A methionine on a helical face of the target, methionine synthase, lay amid the site covered by a 63-residue minibinder, with leucines nearby and charged loops at the edge.

Target sequence: MDKQELFSRAKEAIVDADESKALGLITEAKNEDFDLLELLLSGFGAGNQEIGERFDKGILSLPELIYAAEVMKSVTNTILELLKAEGENPPTKKGTILLATVAGDVHDIGKGIVASTLKTAGFDVIDLGCEVPVDVILEEAKKHNADIIGTSALLTSTMLEQKKLEKLLTESGEKDSFITMVGGAPCTPRWAKKIGAGGYSEDALEAVKVALELMEQKNKK

Starting binder: RRRAIRRQIESEIEAAPGSSRDFAKAQRRLLAQLRRLLETGEDGFTRDDAIQALLAFLEVANR

Co-folded model of the target and the binder:
């Protein structure tokens, strides 16, 4: 079976809302080493687009749309589980990340978004909240066996707490035990490098990418 | 830059709905957007970015 035939059959399975046929095609595609993510987005996804177009034109009923959408959801779940089993950057436990907003900063809505996104990406996240002294950050990181310590600073004056953490890690002999990440509005990649932090991120999706990269580096030894 | 693309994706995830009709629309929009981003390679959008977006969407859809 070539890719064009596979994608055409995948599209038809969604248009017909045939879950059994769709799941069988996933098995065939896996056994023939097709790209399952491409199958999802370009094969089954094309059927999902066709269903939406038929509904918008009044050709498809609402119950038919809903049923096809449930088949598409089932296919998405199945492919993601198979990608996880193949060692594709899977949603299983990626590591433990401890997050804190440094002392002097009382609110951090951005850290809350970062924490939620990291949890969804498969990290165990321990969020210490705001106004966290560096001594407490280190103690909690050791208690929870954290892989990564992520800190947020919201003011140029409170960024000094991030530097203080790096110094504490070095003086305590723990610098090699934890990887540090820094963020917050005044933080920059240059600041991260200057203080010896392991990484920098400016938003939630970049935080996930950086955290995954740091875990990969750590695991290579 | 990838920042604008990421905000678009996060908006589609947060729009994932409580009703079955809104779910169908959100799913269709997200899948089309991810396909487009991977095909174009725009702003370094990666395979892992797409997988994370799909996982986040399913998490919201299953609450």
């Amino acid at each position: 079976m070539d890719k064009q035939e596979l994608f055409s059959r995948a599209k038809e399975a969604i248009v017909d809302a045939d879950e059994s046929k769709a799941l069988g095609l996933i098995t065939e595609a896996k056994n023939e080493d097709f790209d399952l993510l491409e199958l999802l987005l370009s094969g089954f996804g094309a059927g999902n687009q066709e269903i939406g177009e038929r509904f918008d034109k009044g050709i498809l009923s609402l119950p038919e749309l809903i049923y096809a959408a449930e088949v598409m959801k089932s296919v998405t779940n199945t492919i993601l589980e198979l990608l996880k089993a193949e060692g594709e950057n899977p949603p299983t436990k990626k590591g433990t990340i401890l997050l804190a907003t440094v002392a002097g900063d009382v609110h951090d809505i951005g850290k809350g978004i970062v924490a939620s996104t990291l949890k969804t990406a498969g990290f165990d996240v321990i969020d210490l909240g705001c106004e966290v002294p560096v001594d407490v950050i280190l103690e909690e990181a050791k208690k929870h066996n954290a892989d990564i310590i992520g800190t947020s600073a919201l003011l140029t004056s409170t960024m000094l707490e991030q530097k203080k953490l790096e110094k504490l890690l070095t003086e305590s002999g723990e610098k090699d035990s934890f990887i540090t990440m820094v963020g917050g509005a005044p933080c920059t990649p240059r600041w991260a490098k200057k203080i010896g932090a392991g990484g920098y991120s400016e938003d939630a999706l970049e935080a996930v990418k950086v955290a995954l990269e740091l875990m990969e580096q750590k695991n290579k030894k | 830059r990838r920042r604008a693309i990421r905000r678009q994706i996060e908006s589609e995830i947060e729009a994932a709905p409580g009703s079955s009709r809104d779910f169908a629309k959100a799913q269709r929009r997200l899948l089309a957007q991810l396909r487009r981003l991977l095909e174009t390679g725009e702003d370094g959008f990666t395979r892992d970015d797409a997988i994370q977006a799909l996982l986040a969407f399913l998490e919201v859809a299953n609450r």

The binder's helix 2 crossed that methionine, M72, and reached from target I66 to L41. Helix 3 lay against target L80 and L83, while helix 1 formed salt bridges to target E202 and D203. This design served as the first lead. All structures and outcomes here were computed predictions, untested by experiment.

## Round 1: E10F/F23K

The E10F/F23K variant was set against the current lead, and its predicted binding was weaker. In helix 2, F23 had rested on target A69 and K73, whereas lysine found no lasting partner. In helix 1, F10 reached target I113, but the binder shifted and lost Q27's hydrogen bond to target K73 and R47's salt bridge to target E88. Removing the ring at 23 may have unseated it, though neither change was tested alone.

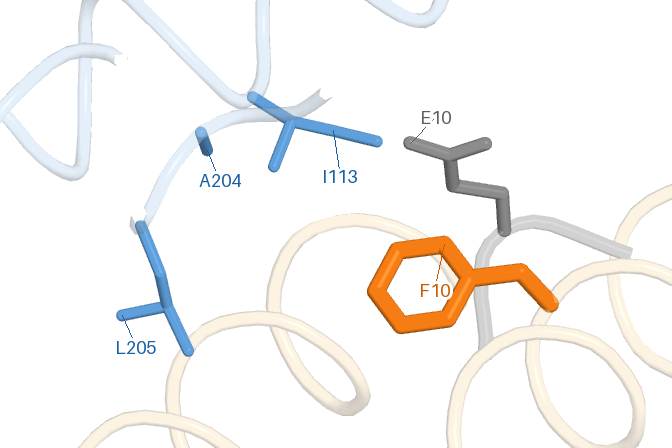
E10F, with the old side chain in gray, the new one in orange and target I113, A204 and L205 in blue. Only one of the repeated predictions is pictured each time, with dashes for its possible hydrogen bonds; the discussion ignores those that don't recur across predictions.

## Round 2: R3Q/R47V

It seemed from the modelling that R3Q/R47V bound far less strongly than the current lead. R3 in helix 1 had paired with target E202, and R47 in helix 3 had bridged target D35 and E88 while leaning on L37. The variant could not be placed reliably. Neutral side chains cannot form those salt bridges, which plausibly explained the loss.

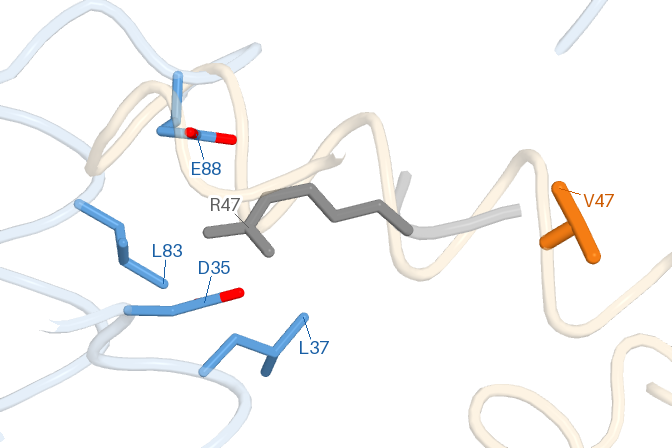
R47V overlaid on the earlier pose, with target D35, L37, L83 and E88.

## Round 3: Q27L/E39D

What Q27L/E39D did was sharply reduce predicted binding. Both positions lay in helix 2. Q27 had packed against target M72 and hydrogen-bonded to the backbone of A69 and K73; leucine kept only the packing. E39 had merely grazed target S42, and aspartate made no stable contact. A new hydrogen bond from binder S20 to target E70 apparently did not compensate.

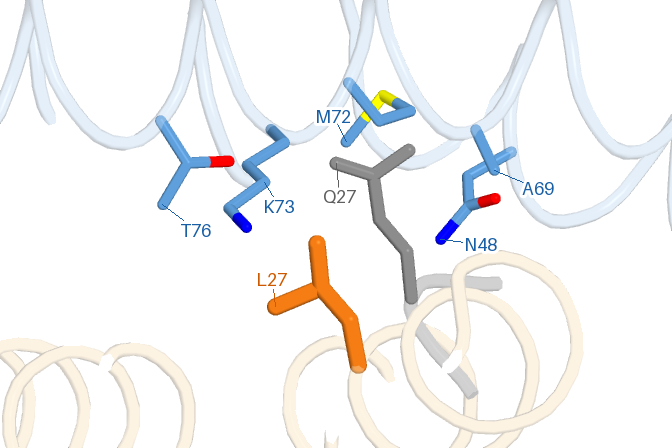
Q27L among target N48, A69, M72, K73 and T76.

## Round 4: Q27L

Q27L alone was flagged for a large predicted affinity loss, so E39D was not needed to explain the previous result. Leucine again met target M72 but had no amide to bond with the backbone. Neighbouring contacts also suffered: binder F23 left target A69, and binder L31 left M72. The glutamine's hydrogen bonds probably helped hold helix 2 in register.

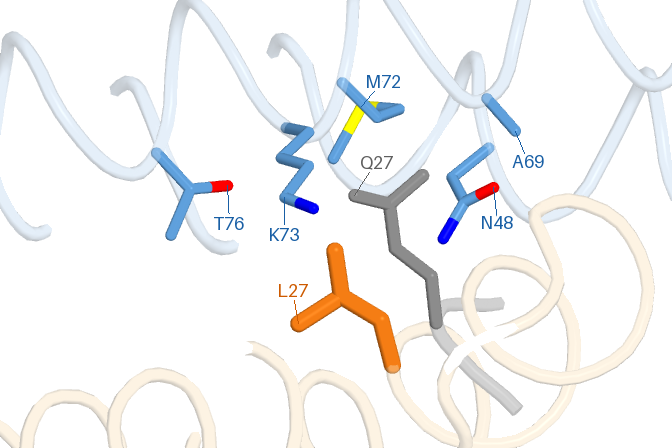
Q27L as a single change, beside target N48, A69, M72, K73 and T76.

## Round 5: D48E

The modelled interface of D48E was about as good as that of the current lead. D48 in helix 3 had only brushed target N89. The longer glutamate came near the like charge of target E88 at no evident cost, suggesting a tolerant position. The change was not kept.

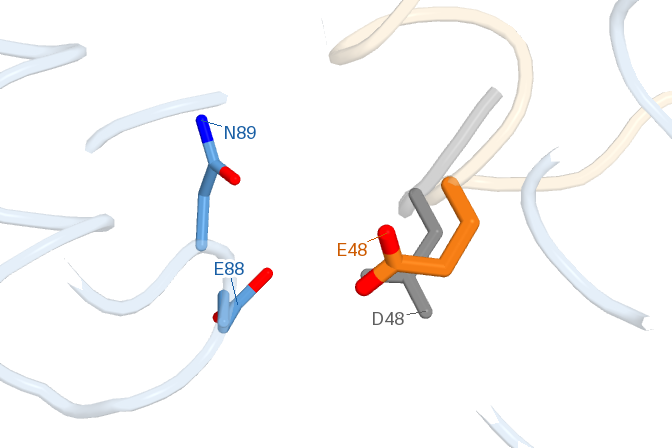
D48E near target E88 and N89.

## Round 6: S20E/D48K

S20E/D48K was assessed, and the computed verdict was inconsequential. Glutamate at 20 in helix 2 touched target I66 as serine had, and lysine at 48 still only skimmed target N89. Neither new charge found a salt-bridge partner, which may be why neither mattered. The starting design remained the lead.

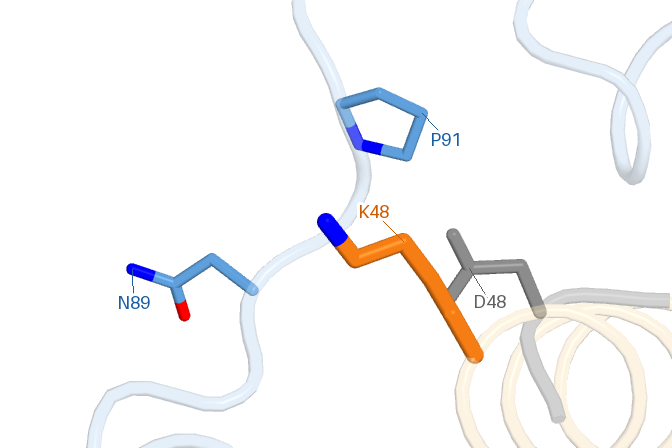
D48K with target N89 and P91, the old binder overlaid on the new pose.

## Round 7: R47L/E59N

Compared with the current lead, R47L/E59N had far poorer predicted binding. No dependable binding arrangement emerged. Of these helix 3 residues, E59 had lacked a steady partner, so suspicion fell on R47. Leucine, like valine earlier, might suit target L37 but could not pair with the acidic D35 and E88.

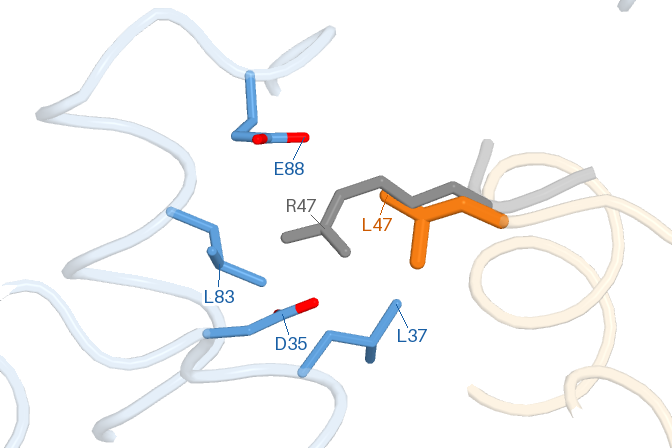
R47L overlaid on the earlier pose, with target D35, L37, L83 and E88.

## Round 8: R28V/L54F

R28V/L54F appeared, in the prediction, to bind much more weakly than the current lead. R28 in helix 2 had lain along target Q49 and G52, with a backbone hydrogen bond to Q49, while L54 in helix 3 had met target L80. The variant's placement was uncertain. Valine is short and a poor helix former, and phenylalanine may have been too bulky, so either could have been responsible.

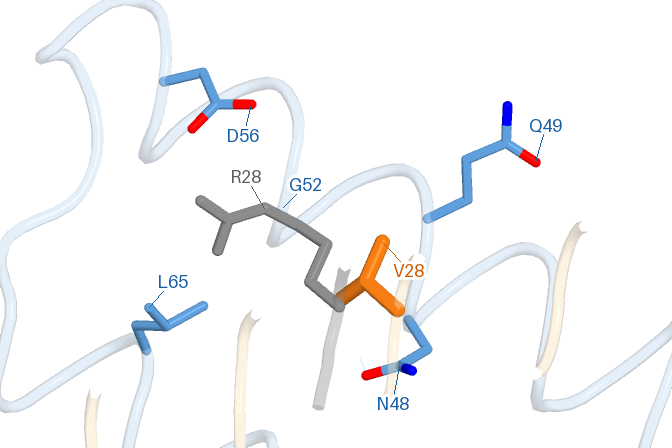
R28V with target N48, Q49, G52, D56 and L65.

## Round 9: F23N/Q27T

The effect of F23N/Q27T was a steep drop in predicted binding. F23 and Q27, a turn apart on helix 2, had both engaged target A69 and K73, and the variant settled into no convincing position. Asparagine lacks the broad nonpolar ring, and threonine was probably too short to reproduce glutamine's hydrogen bonds.

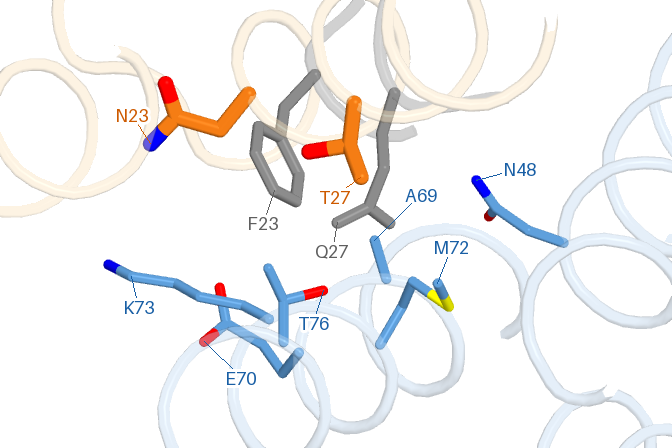
F23N/Q27T with target N48, A69, E70, M72, K73 and T76.

## Round 10: L34R

L34R raised a flag for a large loss of computed affinity. L34 in helix 2 had packed against target L41, and with arginine there the complex could not be modelled with confidence. A long, charged side chain was presumably a poor substitute in a leucine-to-leucine contact, since burying a charge without a partner is costly.

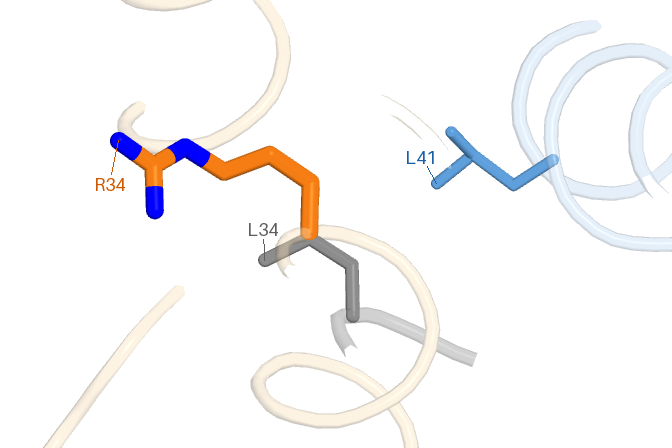
L34R beside target L41.

## Round 11: L55F

The interface of L55F was predicted to be better than that of the current lead. Leucine at this helix 3 position had touched only target L80. Phenylalanine kept that contact and extended to target K84 and P90, while binder L58 also settled against L80. The larger ring seemed to cover surface beyond leucine's reach. L55F was carried forward as the new lead.

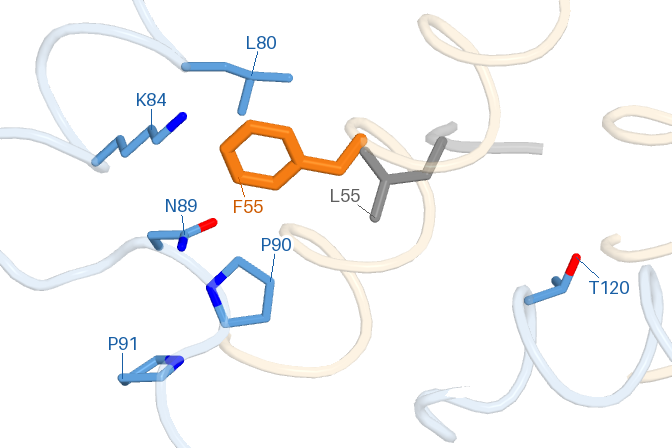
L55F with target L80, K84, N89, P90, P91 and T120.

## Round 12: L54Y

The computed verdict on L54Y was strongly detrimental. L54 had rested against target L80, and the tyrosine variant had no trustworthy placement. Together with the earlier variant containing L54F, this suggested too little room for a ring at 54. Adjacent positions on a helix point in different directions, so they can share a partner yet need different shapes.

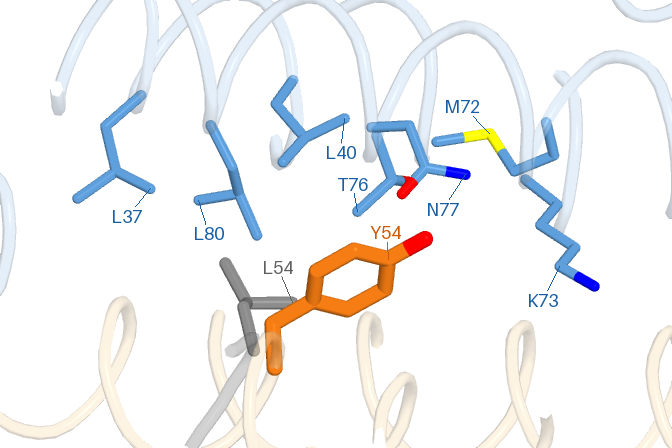
L54Y overlaid on the earlier pose, with target L37, L40, M72, K73, T76, N77 and L80.

## Round 13: Q27M

Q27M was weighed against the current lead, and its modelled binding was far inferior. Methionine lost glutamine's hydrogen bonds to the target backbone and only grazed N48, M72 and K73. The binder moved, its F23 leaving target A69 and its L31 leaving target M72, and its R35 lost a hydrogen bond to target S42. As with leucine, a nonpolar side chain of similar size apparently could not replace the amide.

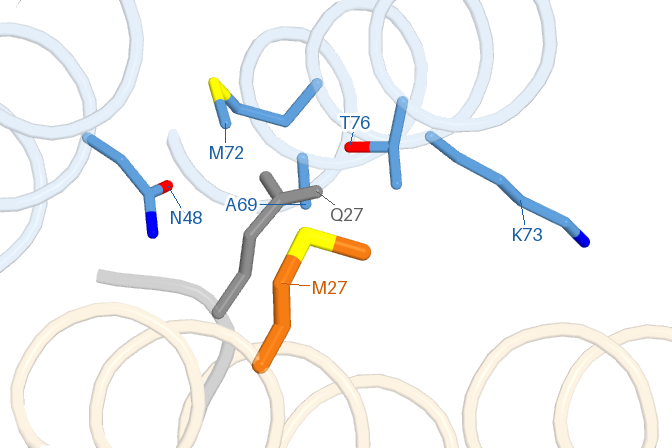
Q27M among target N48, A69, M72, K73 and T76.

## Round 14: E10L/Q52R

It seemed from the prediction that E10L/Q52R bound more strongly than the current lead. Q52 in helix 3 had touched target P90. Arginine stretched along P90, P91 and K93 and hydrogen-bonded to the P91 backbone, despite K93's like charge. The pose shifted, bringing binder D48 against P90 too. Position 10 went from brushing target L205 to having no stable contact, so Q52R was the likelier contributor, though it was not isolated. Both changes joined the lead.

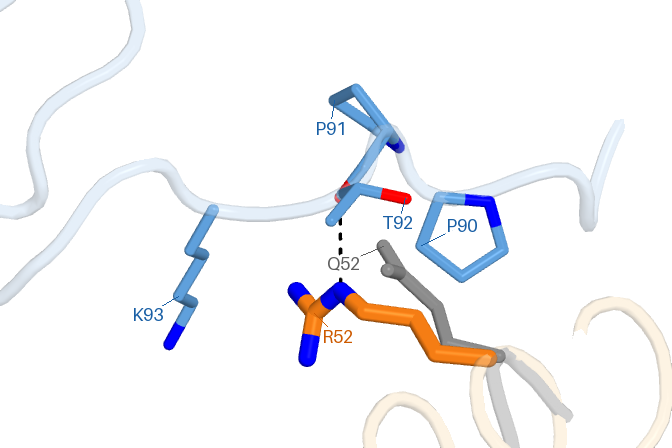
Q52R with target P90, P91, T92 and K93, the old binder overlaid on the new pose.

## Round 15: S20P/R21E

What S20P/R21E did, basically, was leave predicted binding as it was. Proline kept serine's contact with target I66, and glutamate kept arginine's with target L62 while adding target F55. Proline is often tolerated near the start of a helix, as it apparently was in helix 2, and packing at 21 seemed indifferent to charge. Neither change was kept.

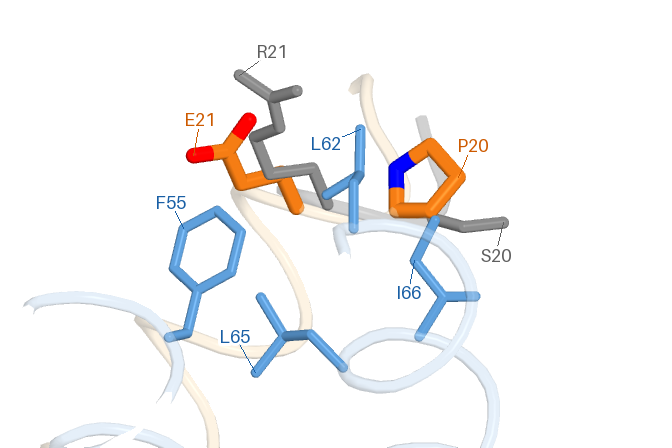
S20P/R21E with target F55, L62, L65 and I66.

## The final design

The best design overall carried E10L/Q52R/L55F and was predicted to bind better than the start.

Final binder: RRRAIRRQILSEIEAAPGSSRDFAKAQRRLLAQLRRLLETGEDGFTRDDAIRALFAFLEVANR

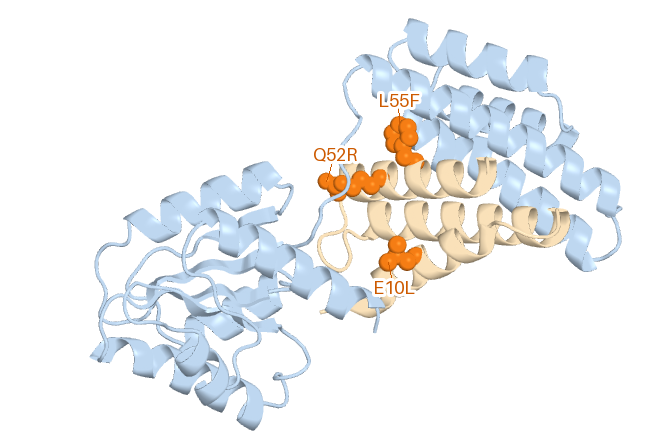
The final complex, with the target in pale blue, the binder in pale orange and the side chains changed by E10L/Q52R/L55F as orange spheres.

## What the predictions favored

Helices 2 and 3 carried the interface. On helix 2, the predictions favored glutamine at 27, lying against target M72 with its amide bonded to the backbone of A69 and K73. They also favored leucine at 34 against target L41. A ring at 23 and a long side chain at 28 looked valuable, though that evidence came from paired changes.

On helix 3, they favored leucine at 54 and phenylalanine at 55 around target L80. Paired changes further supported arginine at 47 for target D35 and E88, and arginine at 52 along the target loop from P90 to K93. Binder positions 20, 21 and 48 tolerated the replacements tried.

The predictions argued against nonpolar substitutes at 27, a positive charge at 34 and aromatic bulk at 54, and probably against losing the charge at 47. They favored keeping those contacts intact while extending helix 3's side chains toward the target's proline-containing loop.